The target is a transcriptional regulator from Rhodanobacteraceae.

Target sequence: MSRNPLARLSRQSDATATVFAALGDSTRLSLVLALSRGNRQSIAQLTESKPLTRQAISKHLRILESAGVVSSRREGRENLFALNPQALDELRSYVEQISGQWDASLARLKAFVEK

Starting binder: SDEEEDEEDEEEFESELEEAGGDDDDVVAKVAMKVAKKALRKNGGSPLAQAAFLRVILSAIDFMRRRRS

This is the structural model for those sequences.
């Protein structure tokens, strides 16, 4: 209860703009959705189903990592990437609080994804 | 005019849903981006519009995370 609420709001506003820029691209969103399946993945694995070079995928992943959307860890000889779930959950809660519309559209999207 | 655009967007959205399953990450990304861009357009001002966009995008990410459980 001792946190400065103005400092928190400023950090969340800054994070919103940063993540907006990183996720305003269909390719980067597709990579994030692939990582949302819960498994850590290498660049080779992420490239398997994309019409992009490994170098292009790597560049996109660096952008996502810089924005805090994903993280990487070296495991053996590979870098494995995963979502940064705590940061994403905090930001989702924030943006839900300040944007209360679109429930019908979100319900349709949820139904589509959960088929 | 805005109402007409909304109707065309909904028809395209429904058509893409019919053509694709929910398992393809590329298809889900396209659909989520369309919905998010519509939210961006409807909300004007920069910070609120960005938040509306991200609410859709982050929700899509969360839906995909939950689907794997």
């Amino acid at each position: 209860m001792s946190r400065n609420p103005l400092a928190r709001l400023s950090r969340q506003s800054d994070a919103t703009a940063t993540v907006f820029a990183a996720l305003g691209d269909s390719t980067r969103l597709s990579l994030v959705l692939a990582l949302s399946r819960g498994n850590r993945q290498s660049i080779a694995q992420l490239t398997e189903s994309k019409p992009l070079t490994r170098q292009a995928i790597s560049k996109h992943l660096r952008i996502l990592e810089s924005a805090g959307v994903v993280s990487s860890r070296r495991e053996g000889r590979e870098n494995l990437f995963a979502l940064n779930p705590q940061a994403l959950d905090e930001l989702r809660s924030y943006v839900e609080q300040i944007s209360g519309q679109w429930d019908a559209s979100l319900a349709r999207l949820k139904a589509f994804v959960e088929k | 005019s805005d109402e007409e655009e909304d109707e065309e967007d909904e028809e395209e959205f429904e058509s893409e849903l019919e053509e694709a399953g929910g398992d393809d990450d590329d298809v889900v990304a396209k659909v989520a981006m369309k919905v998010a861009k519509k939210a961006l357009r409807k909300n004007g001002g920069s910070p609120l519009a960005q938040a509306a966009f991200l609410r859709v995008i982050l929700s899509a990410i969360d839906f995909m995370r939950r689907r794997r459980s």

Every structure and binding outcome here comes from a computed prediction of the interface, not from measurement.

## Mutant 1

The binder mutations are D25Y, Q50L and R65Y. In the starting design, the first reference, D25 and R65 form salt bridges with target R37 and D89, and Q50 touches target F20. This variant is predicted to be a far weaker binder than the reference. It cannot be placed reliably on the target, so the loss of the salt bridges is only a possible cause.

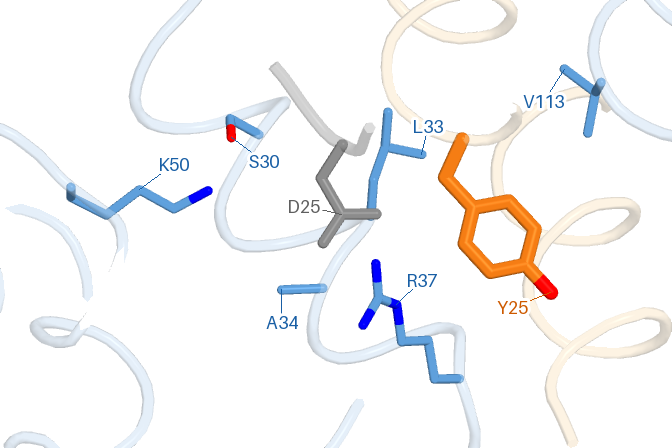
D25Y overlaid on the reference pose near target L33, A34 and R37, with the old side chain gray, the new one orange and target residues blue. Throughout, dashed lines are the polar contacts of just the one model drawn; the text goes by what most predictions agree on, which may be fewer bonds.

## Mutant 2

E11R changes a residue with no lasting target contact. D25P removes the helix 2 aspartate that meets target L33, A34 and R37. Upon these mutations, the complex is predicted to form more readily, and this mutant becomes the reference.

P25 rests against the same three residues without a salt bridge. The pose shifts: binder helix 1 loses its contacts with target R108 and F112, while binder L48 and L54 reach target W102 and V95. Proline's compact ring may suit its patch, though its effect is not separated from E11R.

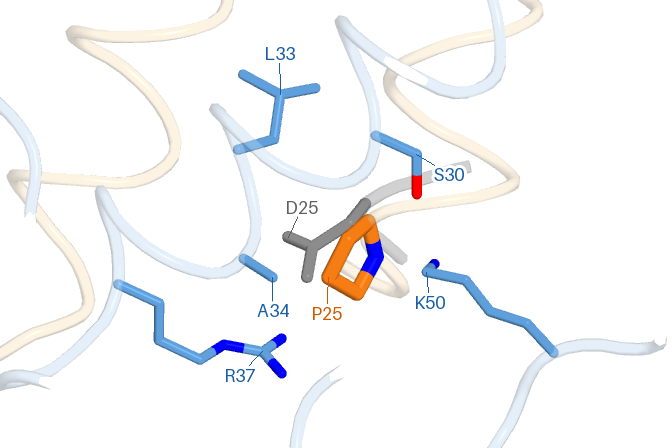
D25P beside target L33, A34 and R37.

## Mutant 3

E3A removes a negative charge near target D103, and R68A shortens a side chain lying against target R37. Should both be made, recognition of the target is expected to continue about unaltered, so the reference stays. A3 makes no stable contact and A68 still touches target R37, suggesting that neither long side chain matters much.

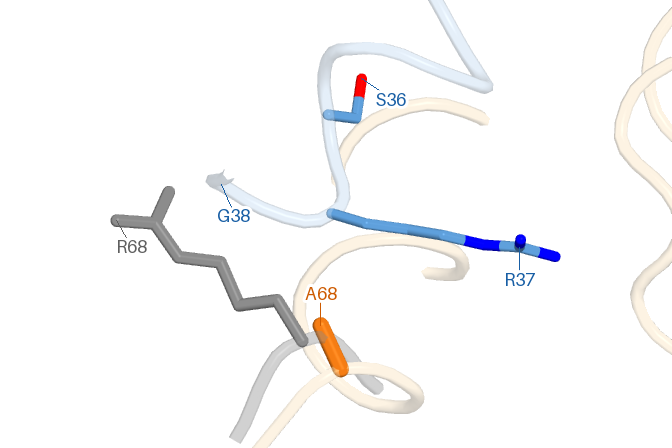
R68A beside target S36, R37 and G38.

## Mutant 4

D6A and K42R, both outside the interface, accompany Q50M and R65M in helix 3. Binder Q50 touches target F20, while R65 touches target S36 and sits near the like charge of target R92. This variant is a stronger predicted binder and becomes the reference.

M50 spreads over target T16, A17, F20 and Y94, and M65 keeps the S36 contact without the charge. Broader nonpolar packing and less repulsion may both help. Leucine and tyrosine at these positions were part of mutant 1, so not every hydrophobic residue can be assumed to serve.

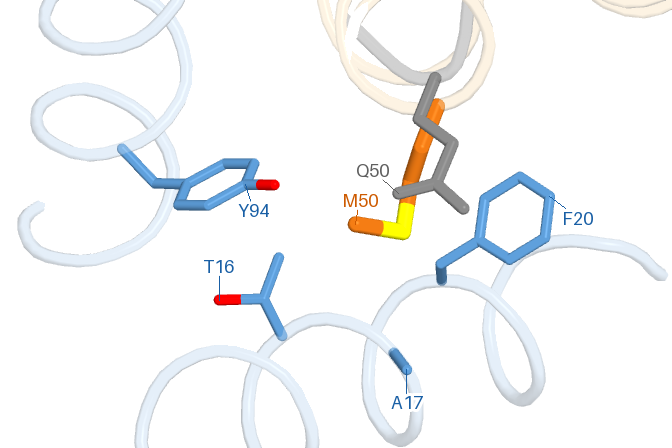
Q50M among target T16, A17, F20 and Y94.

## Mutant 5

The mutations are D2Q, E3R, A29V and L48M. Binder D2 and E3 lie near target D103, A29 sits against target L29 and S30, and L48 touches target W102. With these changes, the modelled complex forms far less readily.

R3 gains a salt bridge with target E96, and V29 adds target S26 and L33. However, binder P25 leaves target L33 and A34, and binder D26 loses its hydrogen bond to target S30. The branched valine probably wedges the start of helix 2 away.

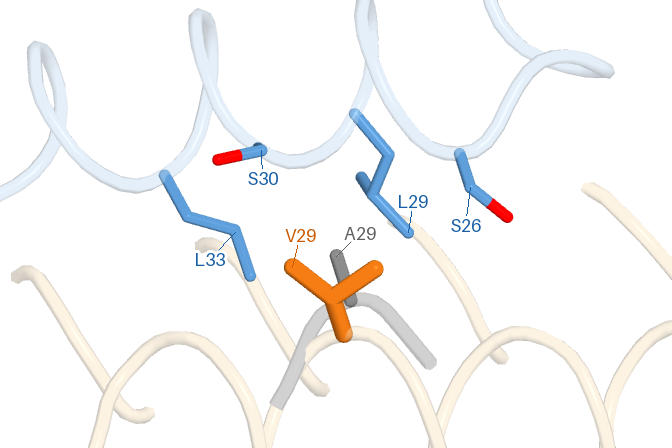
A29V beside target S26, L29, S30 and L33.

## Mutant 6

L40M and L54I alter two leucines that touch target F20, with L54 also meeting target L91 and V95. Should they be made, predicted recognition stays about the same, and neither is kept. M40 still meets F20, while I54 exchanges it for target Y94. This nonpolar surface appears to accept hydrophobic side chains of similar size.

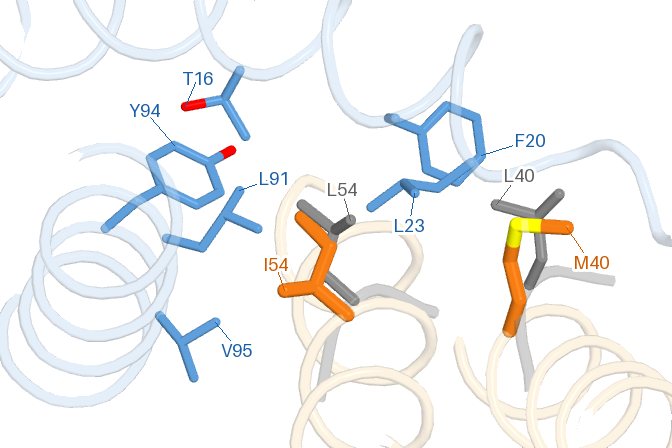
L54I and L40M with target F20, L91, Y94 and V95.

## Mutant 7

This mutant combines E10L, L40Y and S59R. Of the old residues, only L40 consistently touches the target, at F20. The variant is predicted to bind more strongly and becomes the reference.

Y40 stays on target F20, and L10 and R59 find no regular partner. Packing between aromatic rings is a plausible benefit, but the unchanged contacts do not explain the gain.

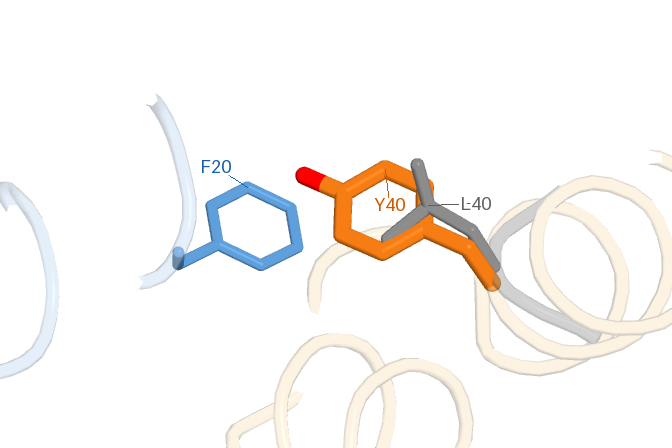
L40Y beside target F20.

## Mutant 8

D2E and L48R change two residues that touch target W102. Binder D2 also hydrogen-bonds to target S99. Upon mutation, the complex is predicted to form about as readily, and the reference stands. E2 loses the hydrogen bond, but both new residues reach W102. Arginine's aliphatic stem may stand in for leucine.

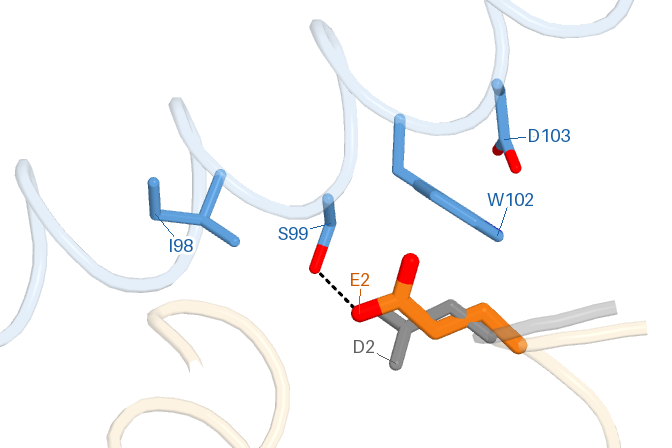
D2E near target S99, W102 and D103.

## Mutant 9

The mutations are S1R, A29L and A32E. Binder S1 has no regular partner, A29 lies against target L29 and S30, and A32 grazes target L29. Should these be made, recognition is expected to deteriorate sharply. No dependable pose emerges. As in mutant 5, added bulk probably does not fit where helix 2 runs close to the target, and a charge beside leucine may add to the cost.

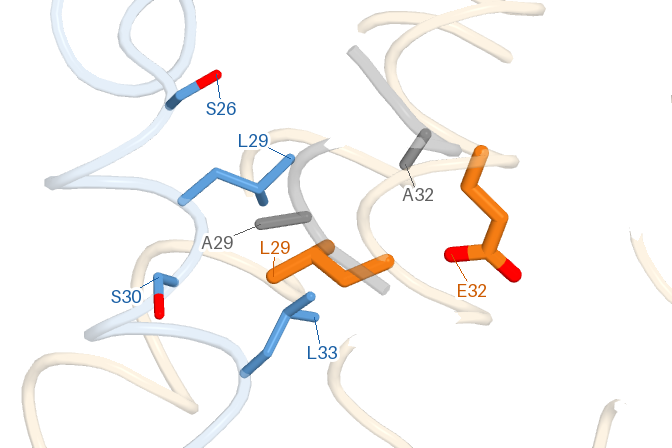
A29L and A32E overlaid on the reference pose near target S26, L29, S30 and L33.

## Mutant 10

L48M changes the leucine on target W102, and R68Q the arginine on target R37 and G38. This variant is essentially no different from the reference in predicted binding and is not kept. M48 adds target I98, while Q68 retains only R37. That tolerance suggests L48M was not the main problem in mutant 5.

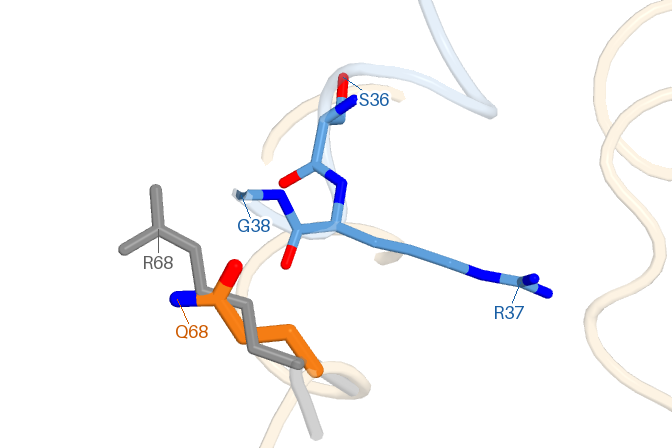
R68Q beside target S36, R37 and G38.

## Mutant 11

A29L and A32L enlarge the alanines facing target L29. R55Q replaces an arginine that touches target V95 and hydrogen-bonds to target S99. Upon these mutations, the complex is predicted to form far less readily. The binder's placement is uncertain. With no charge added at position 32 this time, crowding is the likely shared cause, although R55Q may contribute.

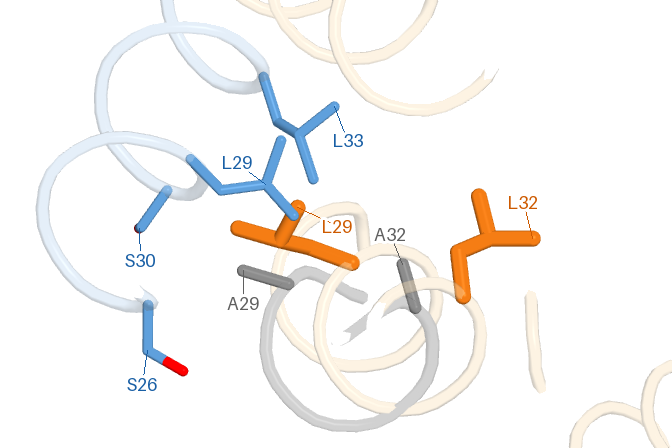
A29L and A32L overlaid on the reference pose near target S26, L29, S30 and L33.

## Mutant 12

The mutations are L54H, L58V and R68T. Binder L54 touches target F20 and L91, L58 touches target L91 and R92, and R68 touches target R37 and G38. With all three made, predicted recognition deteriorates greatly.

H54 retains only F20, V58 hardly reaches its partners, and binder M50 loses target F20 and Y94. Since position 68 tolerates other changes, the likelier cause is that a polar ring and a shorter side chain loosen the hydrophobic face of helix 3.

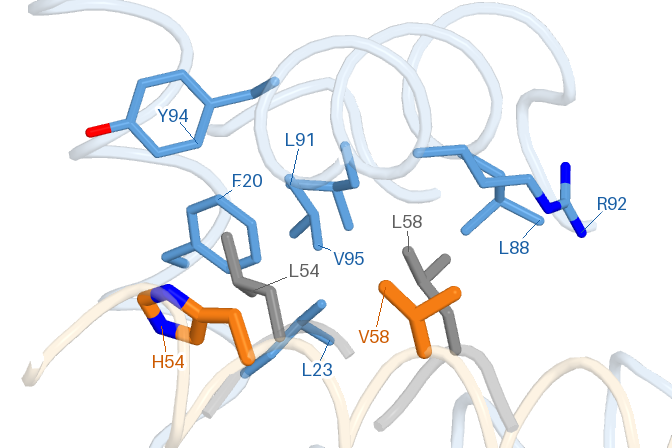
L54H and L58V with target F20, L91, R92 and Y94.

## Mutant 13

P25R replaces the proline on target L33, A34 and R37, and L48G removes the side chain on target W102. This variant is a weaker predicted binder than the reference. R25 keeps L33 and A34 but brings positive charge near target K50, while G48 only brushes target I98. Repulsion, lost packing or both could be responsible.

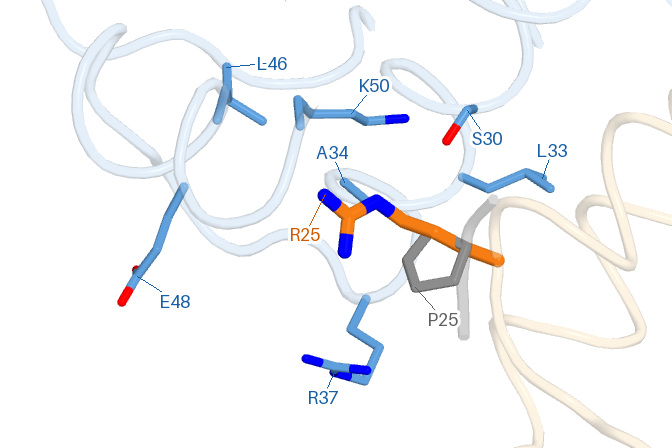
P25R near target L33, A34, R37 and K50.

## Mutant 14

This mutant carries E3N, P25A, D26A and A29F. Binder E3 is near target D103, and P25 and A29 lie along the target helix from L29 to R37. Binder D26 hydrogen-bonds to target S30 and pairs with target K50. Upon these mutations, the modelled complex forms far less readily. There is no trustworthy pose to inspect. Bulk at position 29 is again suspect, as is the loss of D26's polar contacts.

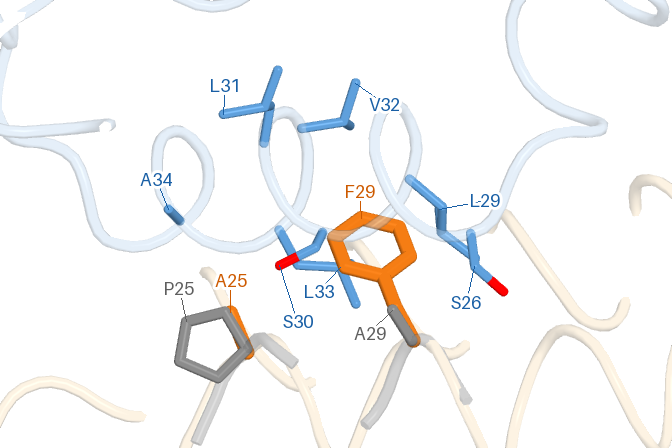
A29F and P25A overlaid on the reference pose near target L29, S30, L33 and A34.

## Mutant 15

D2E lengthens the residue on target S99 and W102, and R68E reverses the charge beside target R37 and G38. Should both be made, recognition is expected to remain much the same, leaving the reference in place. E2 touches S99 and W102 but nears target D103, and E68 only skims R37. No salt bridge forms there, which may be why the reversal brings no gain.

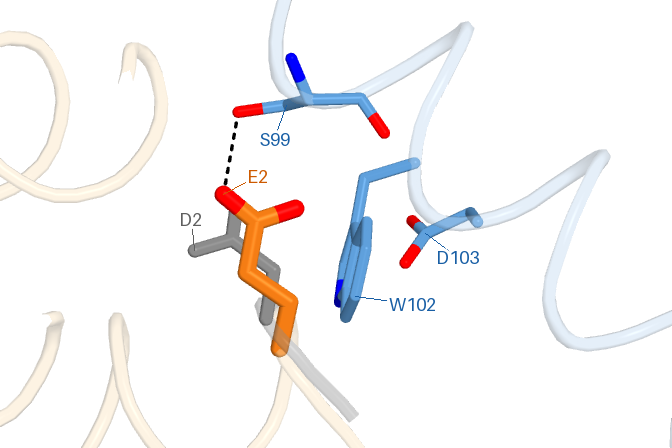
D2E beside target S99, W102 and D103.

## Mutant 16

The mutations are K37F, Y40N, A51G and M64F. Binder K37 has no stable contact, Y40 touches target F20, A51 touches target I98, and M64 touches target L33 and R37. This variant is predicted to bind far more weakly than the reference.

F37 reaches target G24 and F64 keeps methionine's partners, but N40 and G51 scarcely meet the target, and binder A60 loses target L33. Reduced nonpolar packing and a helix loosened by glycine are plausible causes, though no mutation is isolated.

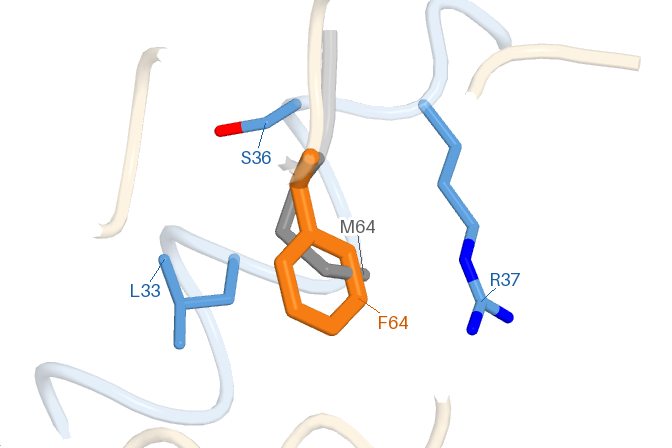
M64F beside target L33, S36 and R37.

## Final design

The best design is mutant 7, predicted to bind far better than the start, with a confidently modelled interface. It carries D6A, E10L, E11R, D25P, L40Y, K42R, Q50M, S59R and R65M.

Final binder: SDEEEAEEDLREFESELEEAGGDDPDVVAKVAMKVAKKAYRRNGGSPLAMAAFLRVILRAIDFMMRRRS

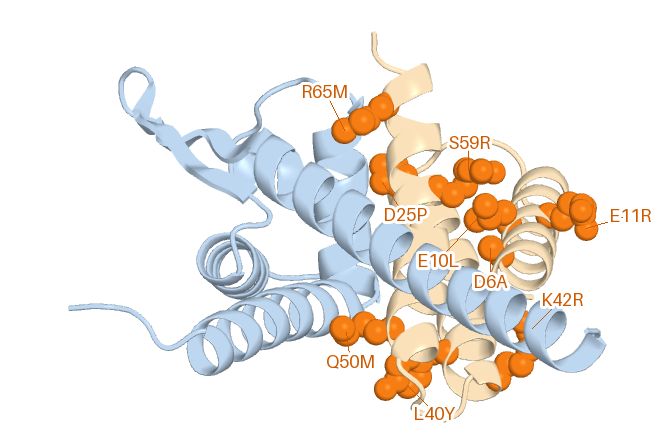
The final complex, with the target pale blue, the binder pale orange and side chains that differ from the start as orange spheres.

## What the target wants

The predictions favor nonpolar cover over target F20, L91 and Y94, supplied by binder Y40, M50, F53, L54 and L58. Binder I57, A60, I61 and M64 extend that face over target L29, V32 and L33, with uncharged M65 beside target S36. Similar hydrophobic residues are tolerated at positions 40 and 54, whereas mutants that include polar residues there fare much worse.

Along binder helix 2, the predictions favor a close fit: proline at 25, aspartate at 26 for target S30 and K50, and alanine at 29 and 32. Bulk at 29 is the clearest thing to avoid, since every mutant enlarging it is far worse, though each has other mutations too. Positive charge at 25 and glycine at 48 or 51 also look risky. Binder position 68 accepts varied side chains and appears to offer little to gain.